Biochemist: The target is a bacterial 6-carboxy-5,6,7,8-tetrahydropterin synthase: MKLAKTYNFDAAHKLPDHESVHGHSYEVEIMLESHESGDYVVPMDEMDEVVKAAIAQVNNIYLNSIMKMPTMENIARWFWRELEDLPLVQITILRPSLKMRCIYDGKEKAPQ

The starting design is an 89-residue minibinder: GITVKLAHRDKVSDVLQIFLPSGLRFLVIVNKKARTASVLQGNDGHRRVATLLSDDTVEVVNETAGETFYLIKEKDGYRVVSADDYLNQ

Predicted starting complex, target first:
């Protein structure tokens, strides 16, 4: 059984291809999975408590303060690590203004 | 009251974190080259507009609450000035 929920945050970042700091609205979809036959994948209040605590760390900040290159890919990796105690199977970062999404499932080689 | 922190400054941009008494925070971004200001909205559902009135002054209007305050640029940051105090200076 899979359960997904979308959360919102706003943040500023500066990337090398731009001269100025830009602000964006983001959506982050958290997808969890359980193979057990229980009533919940994770109780919604427990999911919200953990995910909203992570959101509070990035909401309305300058992202370059917590990650060197704040691309959607690196934001997805940040959430993957921050939420490691949840039964995560997928993180999706969406920038609504671009209609672009980054879909991350934790399956990549470790950095060398 | 309302407080402000300079989260980042470079040649082109000042990034200001605004802290409300409620614990809510939002951002104001000043583009010094384009001579503009913008707001990343907070999660309280309020609509805010920032305007760069001069090189040293940002007006922040909460259109939802009908409230205004000012951010005055200083050497190492900004200070918050209420609408009443701004008009009486």

How does it sit on the target?

Structural biologist: It lays a beta sheet and nearby loops mainly against the target's loops. The binder's H8, V15, L27 and I29 cover a patch formed by target V21, I61 and Y62. To one side, binder residues 10 to 13 and K33 meet target K14 and E19 to V21. To the other, binder Q17 and R25 hydrogen-bond to the target's backbone between A56 and N60. All the structures and outcomes here come from computation, not from experiment. Each candidate is compared with the parent, the best design so far.

Biochemist: Would the S13->D candidate be preferred over the starting design for engaging the target?

Structural biologist: Yes, it is predicted to bind better. Serine, on the binder's second strand, rests against target V21 and hydrogen-bonds to its backbone. Aspartate does the same and also reaches target S20. That extra contact probably helps, and a carboxylate is a strong acceptor for a backbone NH. This becomes the parent.

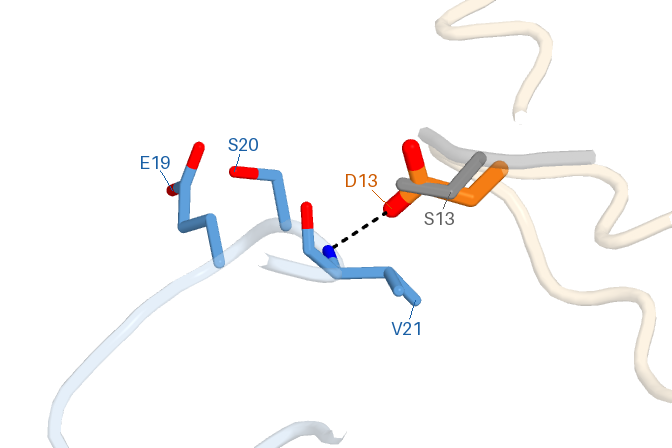
S13->D beside target E19, S20 and V21, with the old side chain in gray, the new one in orange and target residues in blue. Throughout, dashed lines are the polar contacts of just the one model drawn; some don't hold up in repeat predictions, and the text doesn't count them.

Biochemist: How is the thermodynamic favourability of binding affected by K75->D?

Structural biologist: It is essentially unaffected in the prediction. Neither lysine nor aspartate at this binder loop position makes lasting contact with the target, which likely explains why reversing the charge matters so little. The parent keeps K75.

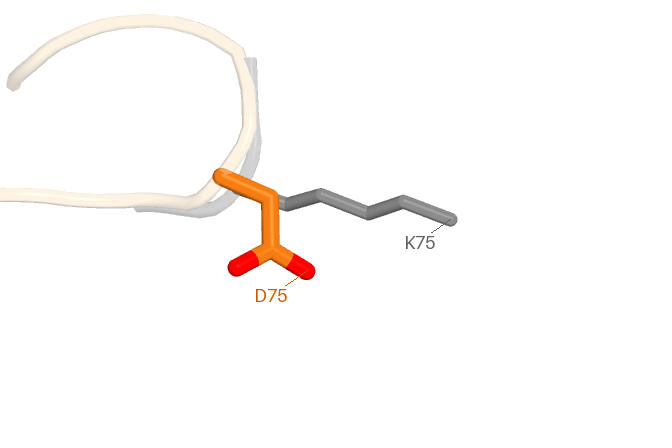
K75->D, with no target residue near enough to draw.

Biochemist: Is binding preserved, improved or reduced following V15->A with L27->I?

Structural biologist: Reduced, by the prediction. On the second strand, alanine still touches target Y62 but loses valine's contact with V21. On the third, isoleucine keeps leucine's contacts with target N60 and I61 and adds Y62. Elsewhere, binder A7 gains packing with Y62, R25 with I61, and D13 forms a salt bridge to target K14. A gap beside V21 may outweigh those gains, though the two mutations can't be separated. Neither is kept.

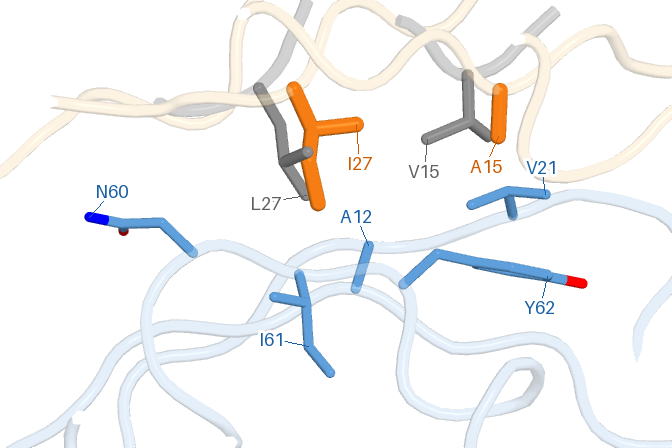
V15->A and L27->I with target A12, V21, N60, I61 and Y62.

Biochemist: Assume D10->S and V12->A were introduced. Is binding predicted to drop?

Structural biologist: Yes, it is, so the parent stands. Both lie in a binder loop. Serine has no charge to sustain aspartate's salt bridge with target K14, and alanine reaches only target E19, where valine also covers S20. Either loss could be responsible.

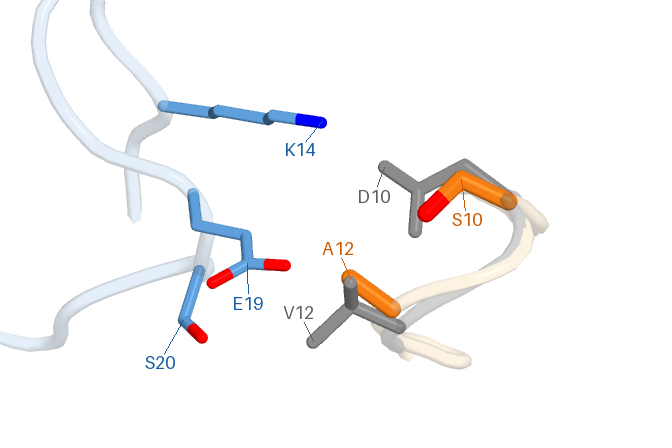
D10->S and V12->A with target K14, E19 and S20.

Biochemist: Does V12->I make this a weaker binder?

Structural biologist: Not weaker, just about equivalent in the prediction. Isoleucine branches at the beta carbon, as valine does, and lies against the same target residues, E19 and S20. Its extra carbon seems to add nothing, so V12 stays.

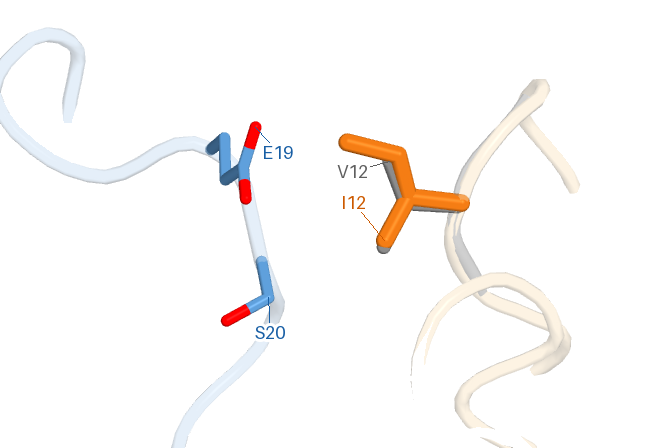
V12->I beside target E19 and S20.

Biochemist: Would A7->V be preferred over the parent?

Structural biologist: Yes, it is expected to bind better. Alanine, on the binder's first strand, only grazes target Y62 and S65, while valine sits firmly against Y62. It plausibly buries more of the aromatic ring, and valine also suits a strand. The new parent carries V7 and D13.

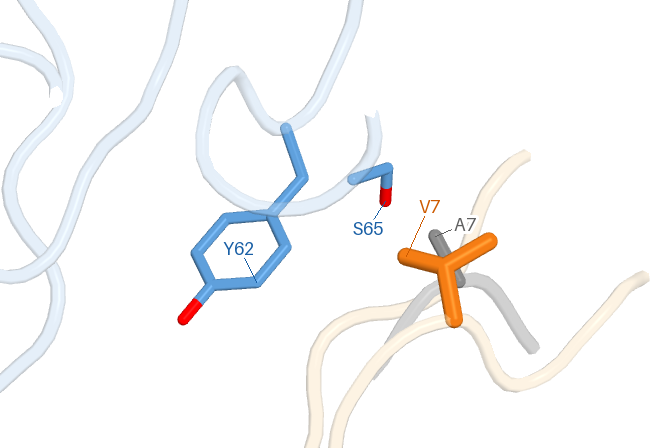
A7->V beside target Y62 and S65.

Biochemist: What does V15->F do to the favourability of binding?

Structural biologist: The computed favourability goes down sharply. Valine fits between target V21 and Y62, but with phenylalanine no reliable binding arrangement emerges, so there are no new contacts to interpret. I suspect the ring is too large for that space. V15 stays.

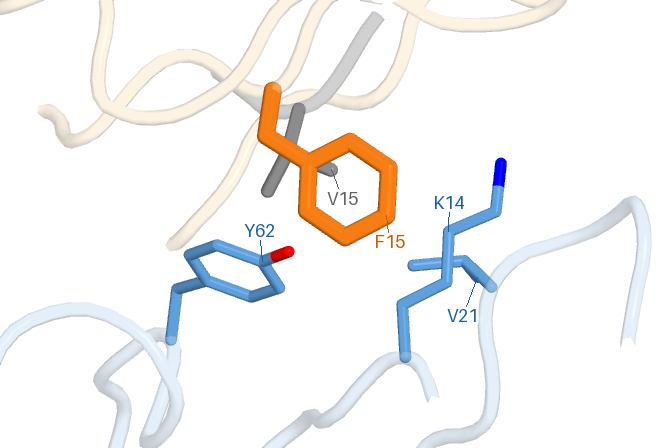
V15->F with target K14, V21 and Y62.

Biochemist: Is binding preserved, improved or reduced after R25->N?

Structural biologist: Greatly reduced, in the model. Arginine extends from the third strand to hydrogen-bond with the backbone of target A56 and N59. Asparagine is left with a bond from its own main chain to target N60. Binder Q17 also loses its bond to N60, and binder N43 one it makes to N59 in the parent. Arginine's long reach appears to support this whole polar network, and the parent retains it.

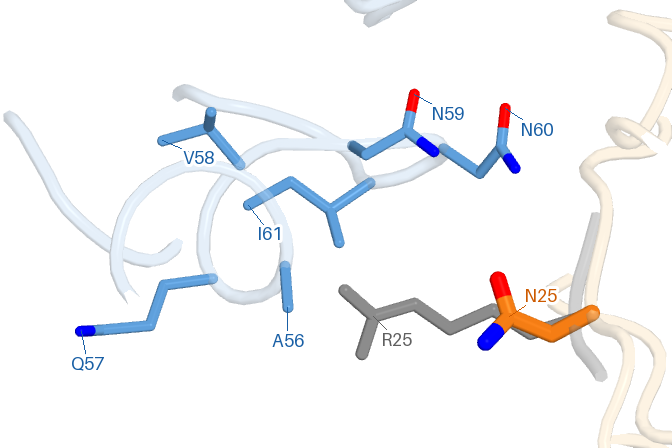
R25->N beside target A56 through I61.

Biochemist: Suppose D13->I were introduced. Is binding predicted to drop?

Structural biologist: Yes, steeply, and no dependable placement on the target is found. Aspartate nestles against target S20 and V21 and hydrogen-bonds to the V21 backbone. The original serine makes that bond too, but isoleucine's side chain cannot, so I infer that this spot needs a small polar residue. D13 remains.

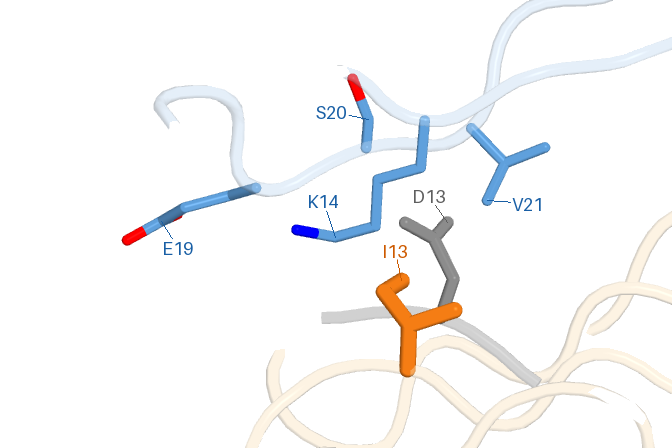
D13->I with target K14, E19, S20 and V21.

Biochemist: Could you tell me whether V12->L weakens the binder?

Structural biologist: Yes, it is predicted to be weaker and is set aside. Leucine touches target E19 but lets go of S20. Since isoleucine is the same size and holds both, as valine does, branching close to the backbone seems to be what counts.

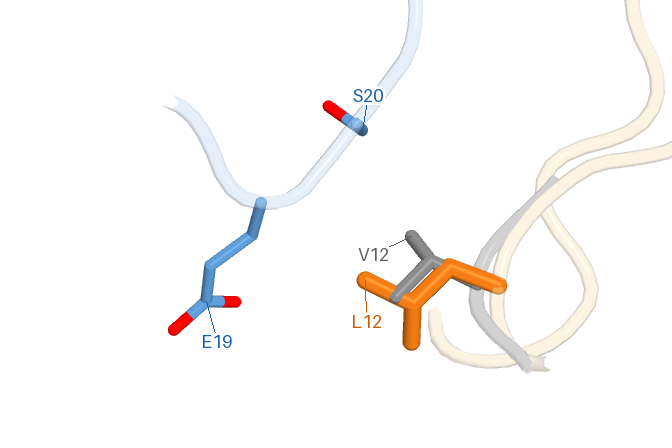
V12->L beside target E19 and S20.

Biochemist: Would a candidate with H8->I and R25->Q be preferred over the parent?

Structural biologist: No, the parent is predicted to bind far better. On the first strand, isoleucine keeps histidine's packing against target Y62 but not its hydrogen bond. Glutamine loses arginine's bonds to the A56 and N59 backbone, leaving a main-chain bond to N60. Binder V15 also slips off Y62, and N43 off N59. A D13 salt bridge to target K14 and K33 packing against target E19 don't compensate. The losses at 25 resemble those with asparagine, but the share due to H8->I is unknown.

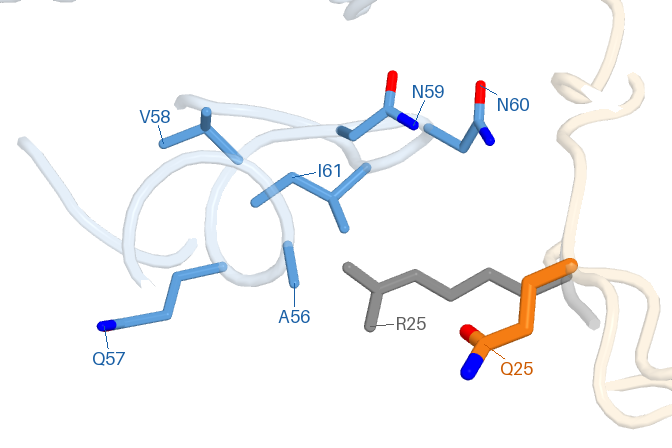
R25->Q beside target A56 through I61.

Biochemist: How does the favourability of binding respond to V15->I?

Structural biologist: It falls a long way in the prediction, so valine stays. Isoleucine still contacts target V21 and Y62, but binder V7 loses its hold on Y62. The added carbon may crowd a snug site, which would fit the phenylalanine result, though the contacts alone hardly explain so large a drop.

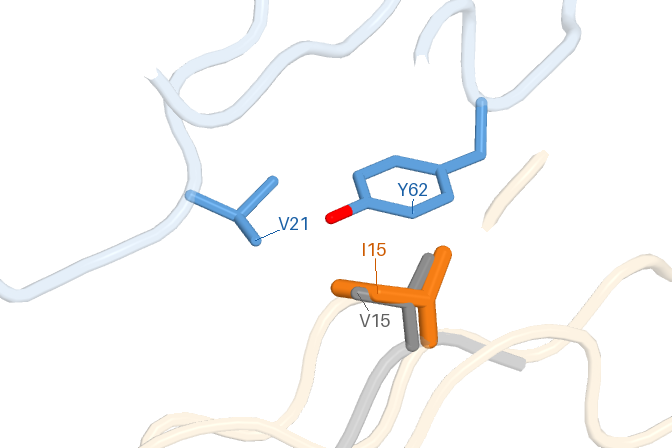
V15->I beside target V21 and Y62.

Biochemist: With V7->R and N43->P together, is binding preserved, improved or reduced?

Structural biologist: Predicted binding is reduced. Flexible, charged arginine finds no stable contact where valine lies against target Y62. In a binder loop, asparagine hydrogen-bonds to target N59 and N60, whereas proline has no donor and only brushes N60. Both changes could contribute, and neither is carried forward.

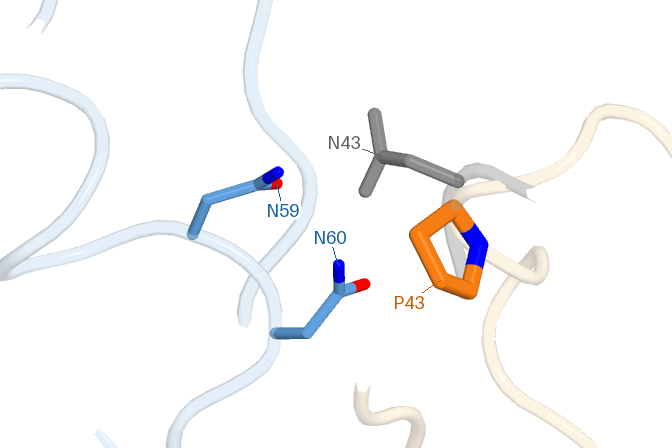
N43->P beside target N59 and N60.

Biochemist: Assume Q17->L were introduced. Is binding expected to drop?

Structural biologist: Yes, a drop is expected. Glutamine, on the second strand, hydrogen-bonds to the backbone of target N60. Leucine has similar bulk but no amide, and merely skims that residue. The missing bond is the likely cost, and Q17 stays.

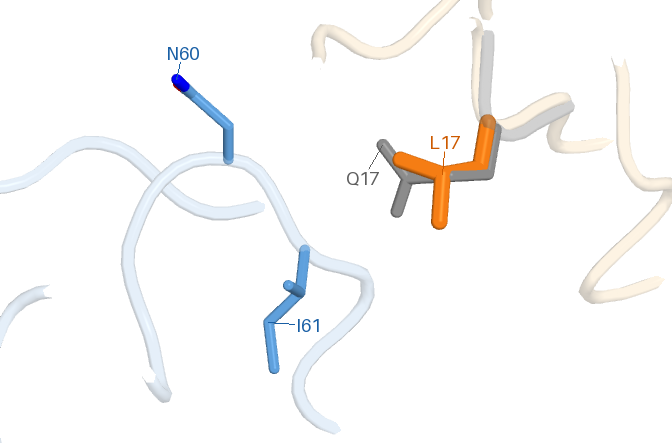
Q17->L beside target N60 and I61.

Biochemist: I wonder whether Q41->G with G42->P makes it a weaker binder.

Structural biologist: Not weaker; the prediction is stronger, in fact. These loop residues hardly meet the target. Both graze target N60 before and after, and position 41 gives up a faint contact with target D10. Next door, however, binder N43 trades its hydrogen bond to N59 for one to target D10. Flexible glycine followed by rigid proline may reshape the loop and place N43 better, though neither mutation can be credited alone. Both join the parent.

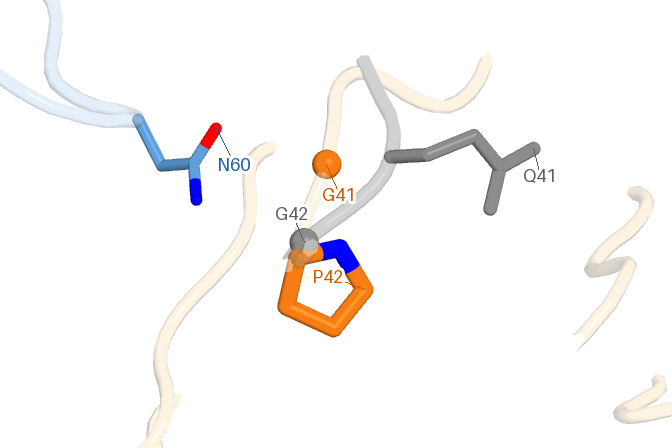
Q41->G and G42->P beside target N60.

Biochemist: Would Q17->V be preferred over this parent?

Structural biologist: No, the parent is predicted to bind better and is retained. Valine loses glutamine's bond to the target N60 backbone and makes no lasting contact of its own, while binder R25 comes away from target I61. As with leucine, a hydrocarbon seems a poor substitute for the amide.

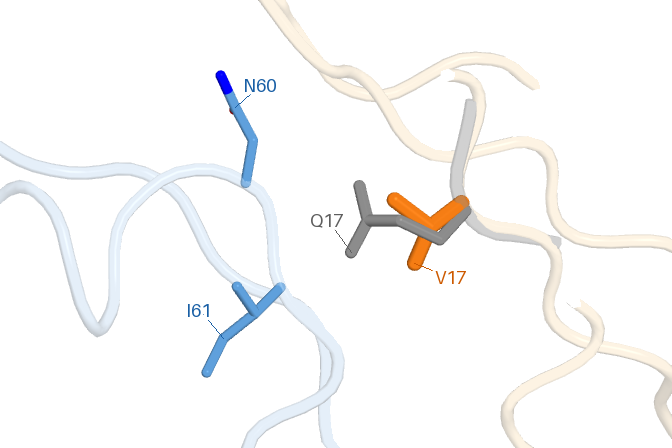
Q17->V beside target N60 and I61.

Biochemist: Which design comes out best overall?

Structural biologist: The one carrying A7->V, S13->D, Q41->G and G42->P. It is predicted to bind far better than the starting design, with a confidently modelled interface.

Its sequence is: GITVKLVHRDKVDDVLQIFLPSGLRFLVIVNKKARTASVLGPNDGHRRVATLLSDDTVEVVNETAGETFYLIKEKDGYRVVSADDYLNQ

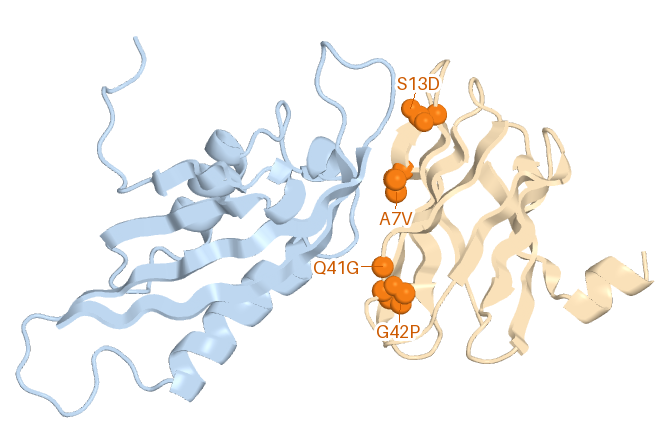
The whole final complex, with the target in pale blue, the binder in pale orange and side chains that differ from the start as orange spheres.

Biochemist: So what does this target want from a binder?

Structural biologist: The predictions favor closely fitted hydrophobic side chains bordered by polar ones that reach the target's backbone. Around target V21 and Y62, that means valine at binder positions 7 and 15. Position 12 suits a beta-branched residue, valine or isoleucine, against target E19 and S20. For backbone hydrogen bonds, they favor aspartate at 13, glutamine at 17 and arginine at 25. Glycine and proline at 41 and 42 are favored as a pair, with N43 bonding to target D10 and N60.

The binder's H8, L27, I29 and L40 add packing, and its D10 and K33 pair with target K14 and E19, but none of these is changed alone, so their individual worth is uncertain. The predictions argue against anything larger than valine at 15, leucine at 12, hydrophobic replacements at 13 or 17, and a shorter side chain at 25.